# Editing a nanobody against an AraC-family regulator

The starting design is a 120-residue nanobody with no well-defined position on its target, an AraC-family transcriptional regulator from Eubacteriales. All structures and binding changes described here are computed predictions, not observations.

Target sequence, possibly one domain of the protein: MAYMSPTYFSKKFKKVTGFGFNEYLNNVRIKMATNMLVETQYSVTEIARFCGYKDSNYFGDVFKKIMGVSPSKYRKANYTF

Starting design: QVQLVESGGGLVQAGGSLRLSCAASGFIFSINAMAWYRQAPGKQRELVAAINSADGTLYADFVKGRFTISRGNAKNTVYLQMNSLSVEDTAVYYCATYGADSSGEVEQYWGQGTQVTVSS

Computed backbone of the complex, before any changes:
Amino acid sequence: MAYMSPTYFSKKFKKVTGFGFNEYLNNVRIKMATNMLVETQYSVTEIARFCGYKDSNYFGDVFKKIMGVSPSKYRKANYTF
Amino acid sequence: QVQLVESGGGLVQAGGSLRLSCAASGFIFSINAMAWYRQAPGKQRELVAAINSADGTLYADFVKGRFTISRGNAKNTVYLQMNSLSVEDTAVYYCATYGADSSGEVEQYWGQGTQVTVSS
Repeated sequence: MAYMSPTYFSKKFKKVTGFGFNEYLNNVRIKMATNMLVETQYSVTEIARFCGYKDSNYFGDVFKKIMGVSPSKYRKANYTF
Repeated sequence: QVQLVESGGGLVQAGGSLRLSCAASGFIFSINAMAWYRQAPGKQRELVAAINSADGTLYADFVKGRFTISRGNAKNTVYLQMNSLSVEDTAVYYCATYGADSSGEVEQYWGQGTQVTVSS
């Protein structure tokens, strides 16, 4: 795929699909993070970085917005051995 | 549409090694992480290992350094090198990815699985 500016790509993505690209990307990343929180012992910060977030505070905010609880609370509630 | 094909499973004695392969096709874009899961009879499917688009890796606790996930020369292929296998590793191993198809729906996509059987 030829290189395209992030702003132009985001607008084209929304025009074609009807969804914001950043919102879509966050949903994919958070789905991945939920699995890793309950199935590994990596820290919340390490999981956030694996999922593509450079800022763990931002990751926490996005995670809570999508899942309704913080990453740490999600892990505690779903940890089963 | 995303398609995932696993290979490399088989029968191996305890302490032995196997190398699983997963080839993905039909993917258009996104932050594709690829992962290995496994499911033993009567048990829940569980994450084994994952690798992201920047080759960062994560492993489940039970791996304990025995398995290594890596990408091949083509970024649409991943491997799972499994060493020091034990009977508890017997399962169907599935390759999975997170992403969207051309319709934009976010889903987790799965292959058909490859059987790994470890005899004592």

Numbering runs sequentially along each chain and follows no antibody convention. All edits are to the binder, and each trial starts from the current lead, the best design so far.

## Trial 1: Ala33Trp

Against the starting design, Ala33Trp in CDR1 likely loses on predicted binding. Tryptophan adds considerable bulk, but neither design docks reliably, so contacts cannot explain the loss.

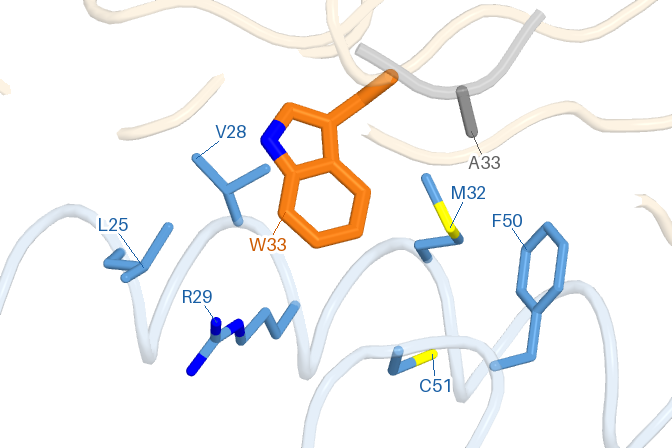
Ala33Trp, with the old side chain gray, the new one orange, and target residues including Val28, Met32 and Phe50 blue. Only one of the repeated predictions is pictured each time, with dashes for its possible hydrogen bonds; the text counts only contacts that most of the models share.

## Trial 2: Gly56Leu + Tyr59Thr

Gly56Leu + Tyr59Thr, both in CDR2, seems inconsequential for predicted binding. Leu56 rests against the target's Arg49 and Phe50, and the Thr59 backbone hydrogen-bonds to target Tyr42. These contacts bring no evident advantage, and the starting design stays.

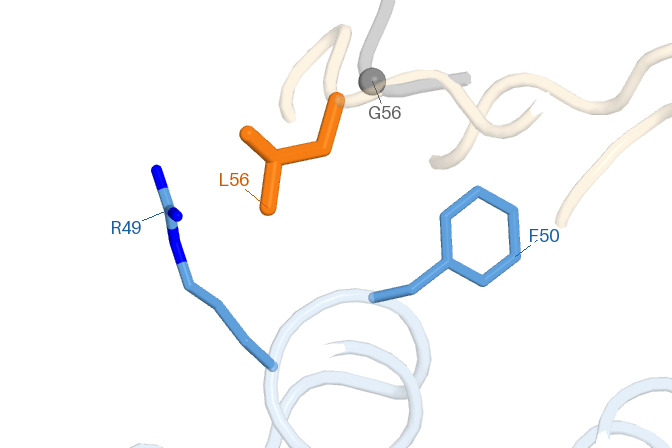
Gly56Leu beside target Arg49 and Phe50.

## Trial 3: Gly99Leu

With Gly99Leu in CDR3, the target is expected to find the binder a tighter partner. Leucine only grazes target Tyr24, so the benefit may come from restricting a loop that glycine leaves flexible. This design becomes the current lead.

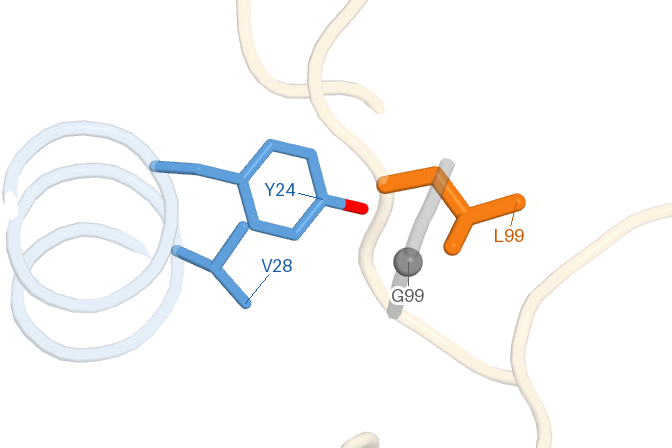
Gly99Leu near target Tyr24 and Val28.

## Trial 4: Gly56Arg

Gly56Arg yields a binder predicted to grip less firmly than the current lead. Glycine brushes target Phe50, whereas the arginine variant has no dependable placement, leaving the cause unclear. The edit is dropped.

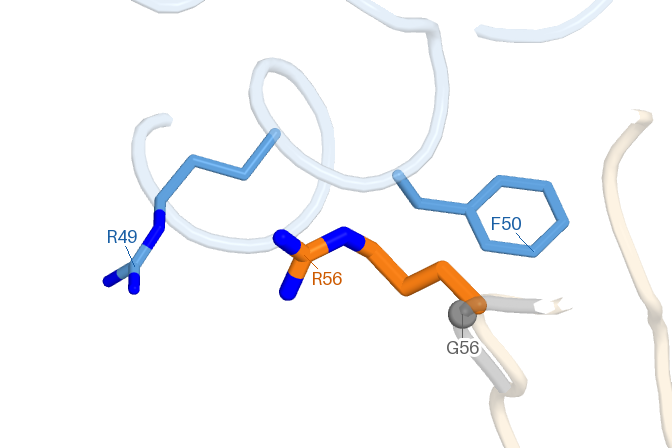
Gly56Arg beside target Arg49 and Phe50.

## Trial 5: Gly56Tyr + Leu58Tyr + Ala100Phe

After Gly56Tyr + Leu58Tyr + Ala100Phe, the modelled interface is plausibly less stable. Beforehand, Gly56 skims target Phe50, Leu58 nestles against target Met36, Tyr42 and Phe50, and Ala100 in CDR3 meets target Tyr24. The variant docks uncertainly and is set aside. The new rings may crowd the interface, though none is tested alone.

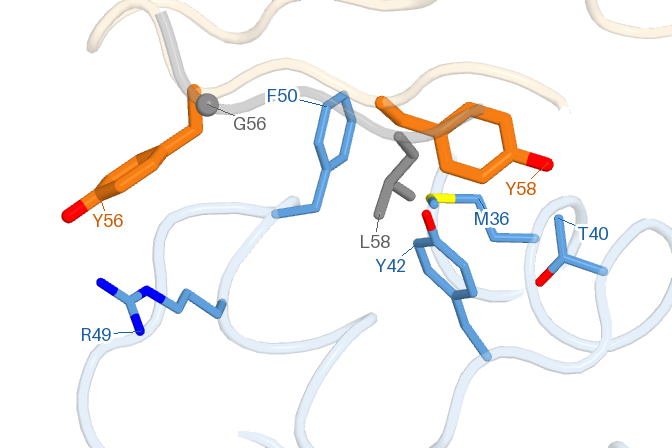
Leu58Tyr and Gly56Tyr with target Met36, Tyr42, Arg49 and Phe50.

## Trial 6: Asp101Asn

If Asp101Asn goes ahead, the current lead is predicted to be roughly matched as a binder. This CDR3 aspartate scarcely reaches target Phe19, and asparagine makes no lasting contact, suggesting that the charge matters little. Asp101 stays.

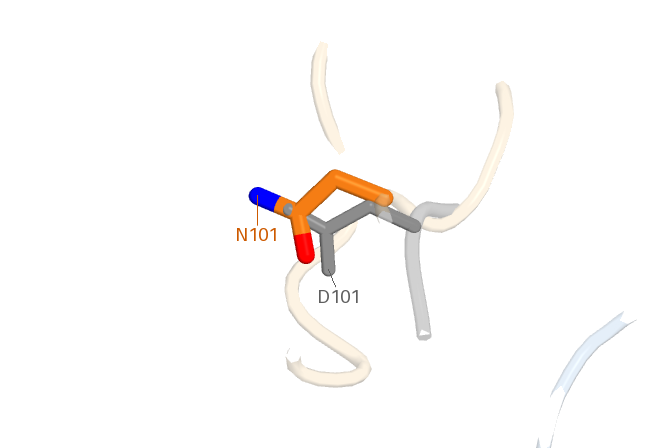
Asp101Asn, with no target residue close enough to draw.

## Trial 7: Ala100Met + Val106Asp

Against the current lead, Ala100Met + Val106Asp likely loses heavily on predicted binding. In the lead's CDR3, Ala100 contacts target Tyr24, and Val106 lies against target Asn27, Val28 and Lys31. The variant finds no settled position and is discarded. Burying aspartate where valine fits could be costly, although the edits are not separated.

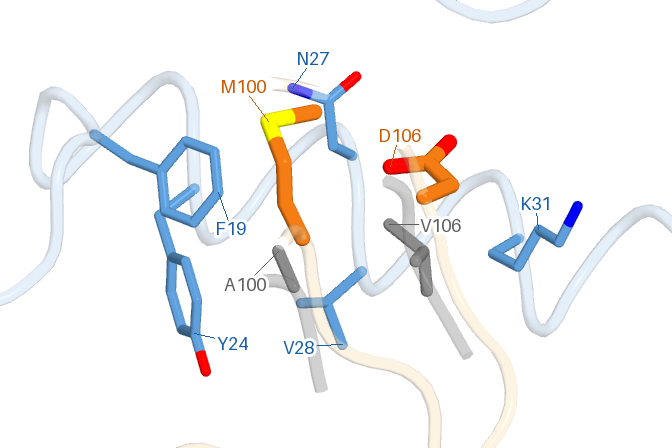
Val106Asp and Ala100Met with target Tyr24, Asn27, Val28 and Lys31.

## Trial 8: Leu58His + Tyr59Asp

Leu58His + Tyr59Asp seems strongly unfavorable to predicted binding. The lead's Leu58 sits against target Met36, Tyr42 and Phe50, while its Tyr59 backbone bonds to that same Tyr42. The variant cannot be placed reliably and is rejected. More polar side chains may suit this hydrophobic patch poorly.

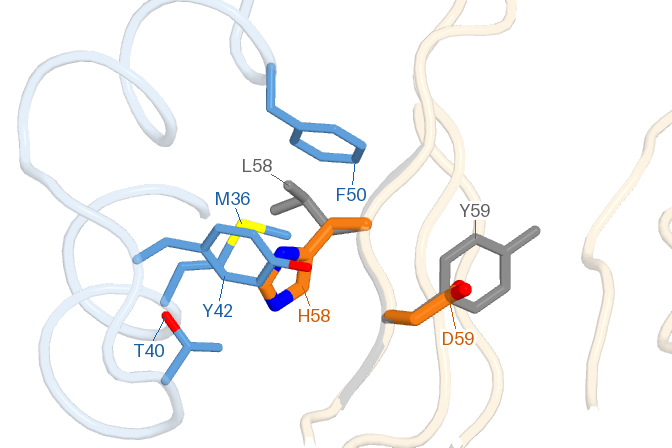
Leu58His and Tyr59Asp, laid onto the earlier design's pose, near target Met36, Tyr42 and Phe50.

## Trial 9: Ala100Met + Gln108Arg

With Ala100Met + Gln108Arg, the target is predicted to gain a tighter partner. Where alanine meets only target Tyr24, methionine also reaches target Phe19 and Asn27. Further along CDR3, Gln108 grazes target Asn35, whereas Arg108 forms a salt bridge with target Glu39. Elsewhere, binder Tyr37 loses contact with that glutamate, and binder Ala60 gains a backbone hydrogen bond to target Tyr42.

Broader packing and charge pairing may both contribute, and both edits are carried forward. Methionine's acceptance here also points toward Val106Asp as the difficulty in trial 7.

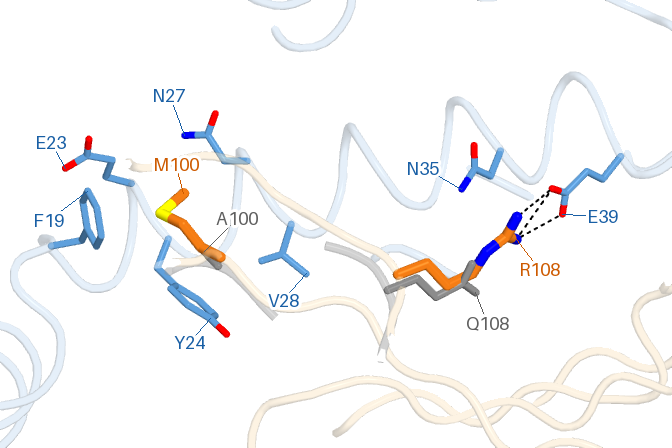
Ala100Met and Gln108Arg with target Phe19, Tyr24, Asn27, Asn35 and Glu39.

## Trial 10: Gly56Arg

Gly56Arg yields a binder computed to grip more firmly than the current lead, and it is kept. Glycine's faint touch on target Phe50 gives way to packing against target Arg49 and Phe50. That packing apparently outweighs the nearby like charge and the loss of binder Ala60's backbone bond.

The same edit loses in trial 4. The leads differ only by Met100 and Arg108, which may anchor the binder well enough for Arg56 to help.

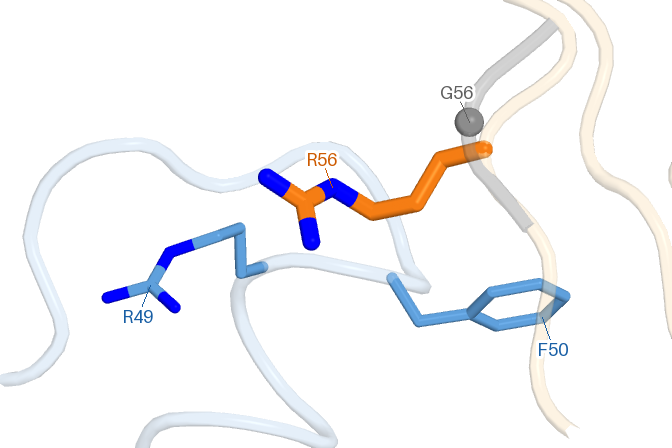
Gly56Arg alongside target Arg49 and Phe50.

## Trial 11: Ala54Gly + Ser102Pro

After Ala54Gly + Ser102Pro, the modelled interface is plausibly as stable as before. Position 54 in CDR2 has no persistent target contact either way, and position 102 in CDR3 still just skims target Phe19. Binder Met100 gains a backbone hydrogen bond to target Tyr24 without evident benefit. The lead is unchanged.

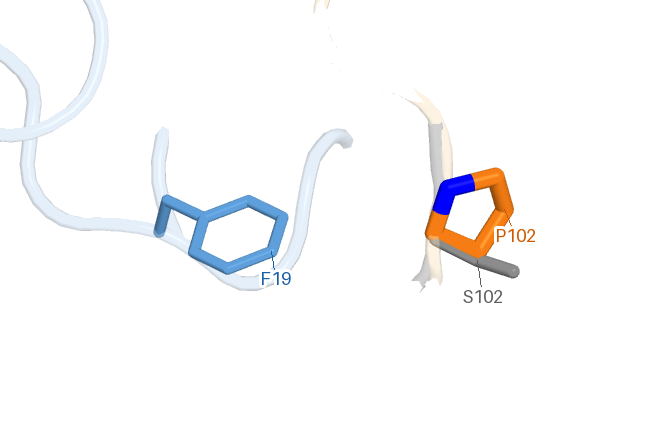
Ser102Pro near target Phe19.

## Trial 12: Ser102Pro

Ser102Pro alone is expected to roughly match the current lead as a binder. The light contact with target Phe19 persists, and binder Met100's backbone bond appears again, tying that bond to the proline. An added hydrogen bond need not bring a net gain, and Ser102 stays.

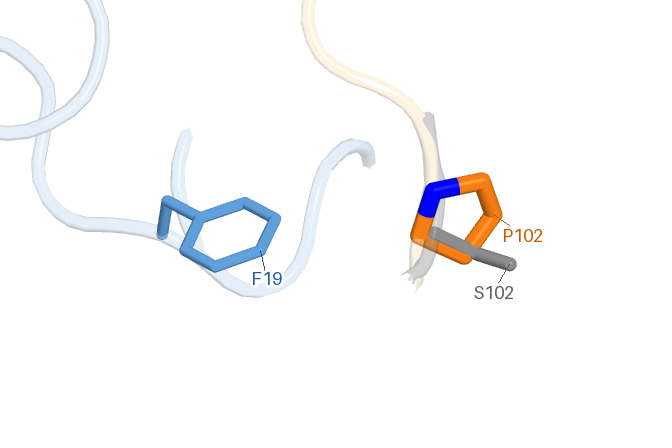
Ser102Pro beside target Phe19.

## Trial 13: Tyr98Val + Met100Glu

Against the current lead, Tyr98Val + Met100Glu likely loses by a wide margin on predicted binding. Tyr98 in CDR3 lies along target Lys31, Met32 and Asn35, hydrogen-bonding to the last, while Met100 covers target Phe19, Tyr24 and Asn27. The variant lacks a reliable placement and is dropped. Valine has neither tyrosine's reach nor its hydroxyl, and glutamate brings charge to an aromatic patch, so either could be responsible.

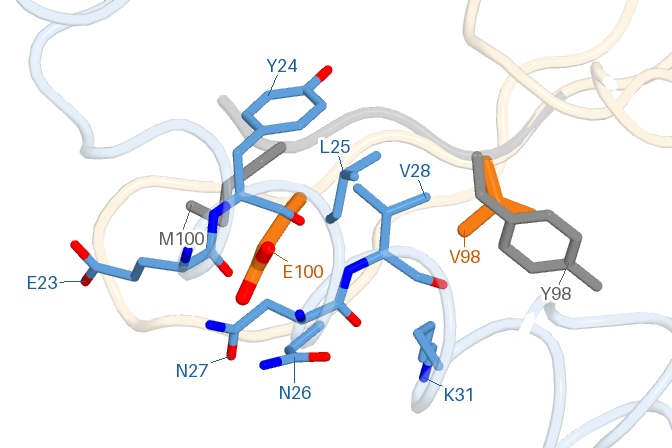
Met100Glu and Tyr98Val, laid onto the earlier design's pose, near target Tyr24, Asn27, Val28 and Lys31.

## Trial 14: Arg56Gly + Met100Ala

The double reversion Arg56Gly + Met100Ala seems highly unfavorable to computed binding. Position 56 leaves target Arg49 and only brushes target Phe50, while position 100 keeps just target Tyr24. Binder Ile31 also loses contact with target Phe13. The reduced packing probably explains the result, and both long side chains stay.

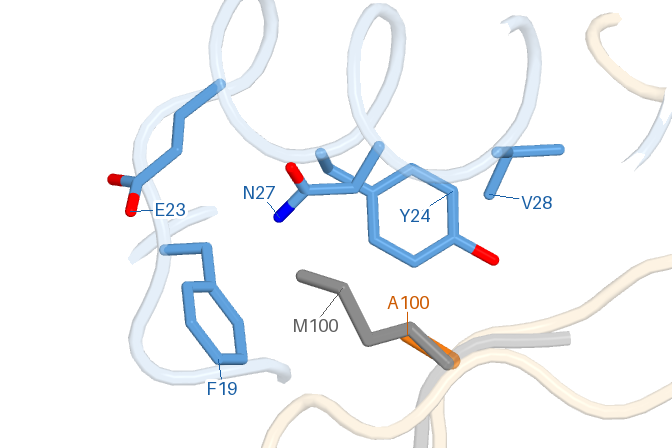
Met100Ala with target Phe19, Tyr24 and Asn27.

## Trial 15: Tyr59Ile + Met100Asn

With Tyr59Ile + Met100Asn, the target is expected to find the binder a much looser partner. Ile59 preserves the backbone bond to target Tyr42. Asn100 still meets target Phe19 and Tyr24 but loses target Asn27. A shorter, polar residue may cover this patch poorly, although isoleucine could share the blame. Neither edit is kept.

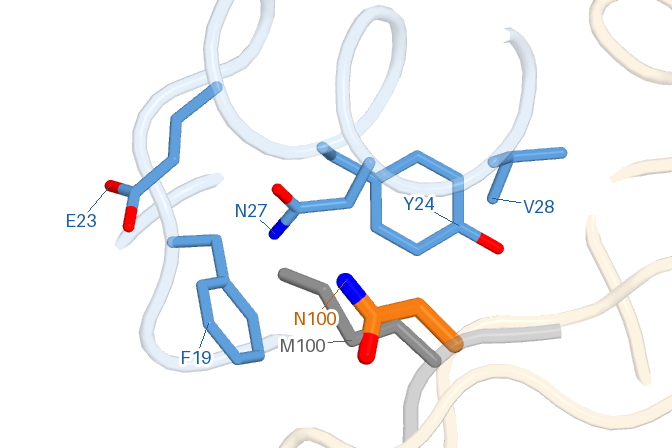
Met100Asn with target Phe19, Tyr24 and Asn27.

## Trial 16: Met100Ala + Arg108Glu

Met100Ala + Arg108Glu yields a binder predicted to grip far less firmly. Alanine gives up target Phe19 and Asn27, and the charge reversal removes the salt bridge to target Glu39. New hydrogen bonds, from binder Glu108 to target Asn35 and binder Asn32 to target Tyr24, apparently cannot compensate. The current lead stands.

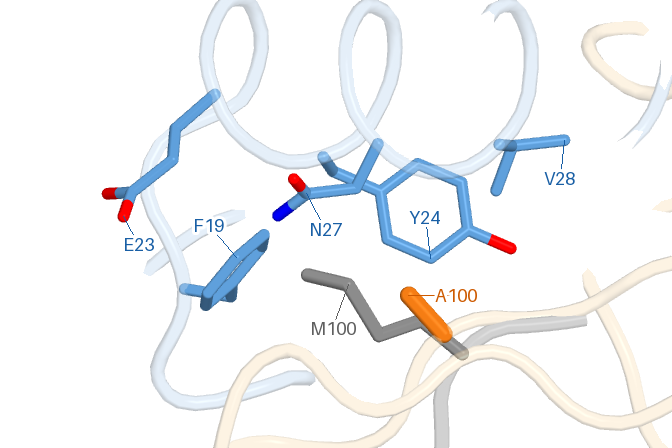
Met100Ala near target Phe19, Tyr24 and Asn27.

## Trial 17: Asn32Ser + Ala33Pro + Ala54Gly

After Asn32Ser + Ala33Pro + Ala54Gly, the modelled interface is plausibly more stable. In CDR1, Ser32 gives up asparagine's glancing contacts with target Tyr24 and Val28, while Pro33 keeps alanine's contact with target Met32 and adds target Val28. Position 54 remains without a steady partner. Proline's compact ring may fit where the tryptophan of trial 1 is too bulky, but its contribution is not isolated. All three edits are carried forward.

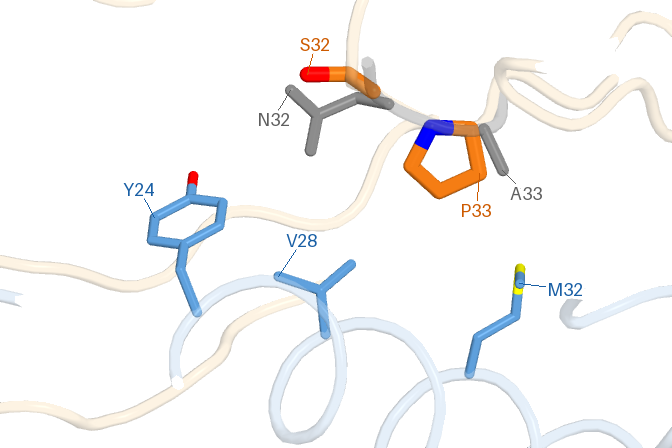
Ala33Pro and Asn32Ser with target Tyr24, Val28 and Met32.

## Trial 18: Gly104Trp

If Gly104Trp goes ahead in CDR3, the current lead is predicted to remain the better binder. Tryptophan lies against target Phe19, which glycine hardly reaches, so the contacts do not explain the loss. The loop may need glycine's backbone freedom, and Gly104 stays.

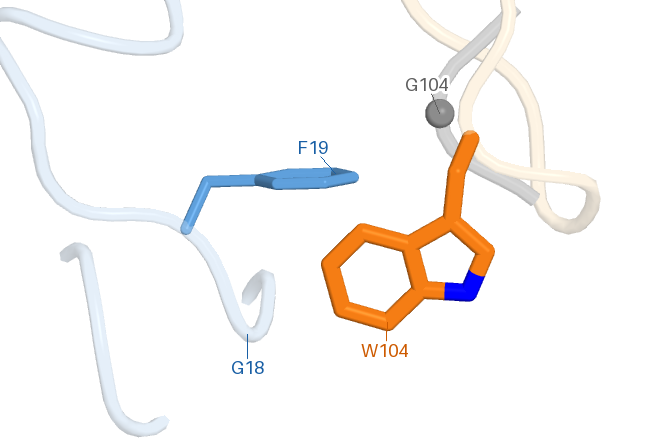
Gly104Trp beside target Gly18 and Phe19.

## The final design

The best design overall comes from trial 17 and carries Asn32Ser + Ala33Pro + Ala54Gly + Gly56Arg + Gly99Leu + Ala100Met + Gln108Arg. It is predicted to bind far better than the start, through a confidently modelled interface.

Final sequence: QVQLVESGGGLVQAGGSLRLSCAASGFIFSISPMAWYRQAPGKQRELVAAINSGDRTLYADFVKGRFTISRGNAKNTVYLQMNSLSVEDTAVYYCATYLMDSSGEVERYWGQGTQVTVSS

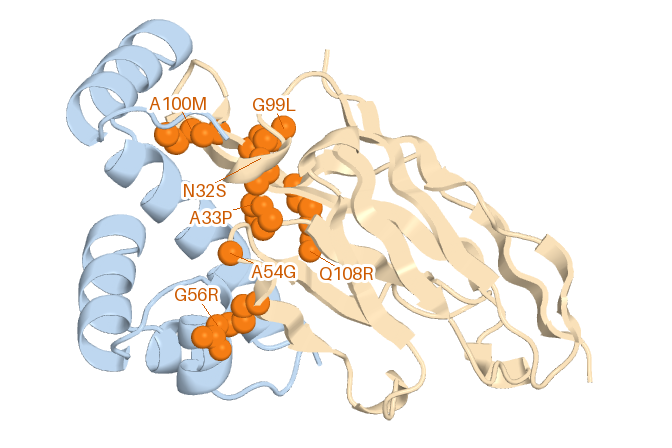
The final complex, with the target pale blue, the binder pale orange, and side chains that differ from the start as orange spheres.

## What this target wants from a binder

The predictions favor nonpolar coverage of a largely helical surface, supported by well-placed polar contacts. In CDR3, this means a long, flexible Met100 across target Phe19, Tyr24 and Asn27, a hydrophobic Val106 by target Val28, and an aromatic Tyr98 along target Lys31, Met32 and Asn35. A positive Arg108 pairs with target Glu39, and Leu99 may steady the loop.

In CDR2, the favored design surrounds target Phe50 with binder Ala50, Asn52, Arg56 and a hydrophobic Leu58, though Arg56 helps only in the lead already carrying Met100 and Arg108. Binder positions 59 and 60 hold target Tyr42 through backbone hydrogen bonds. In CDR1, Ile28 and Ile31 cover target Phe13, and a compact Pro33 meets target Val28 and Met32.

The predictions disfavor tryptophan at binder positions 33 and 104. On the evidence of combined edits, they also argue against shortening Tyr98 or Met100, putting polar or acidic residues at 58, 100 or 106, and reversing the charge at 108.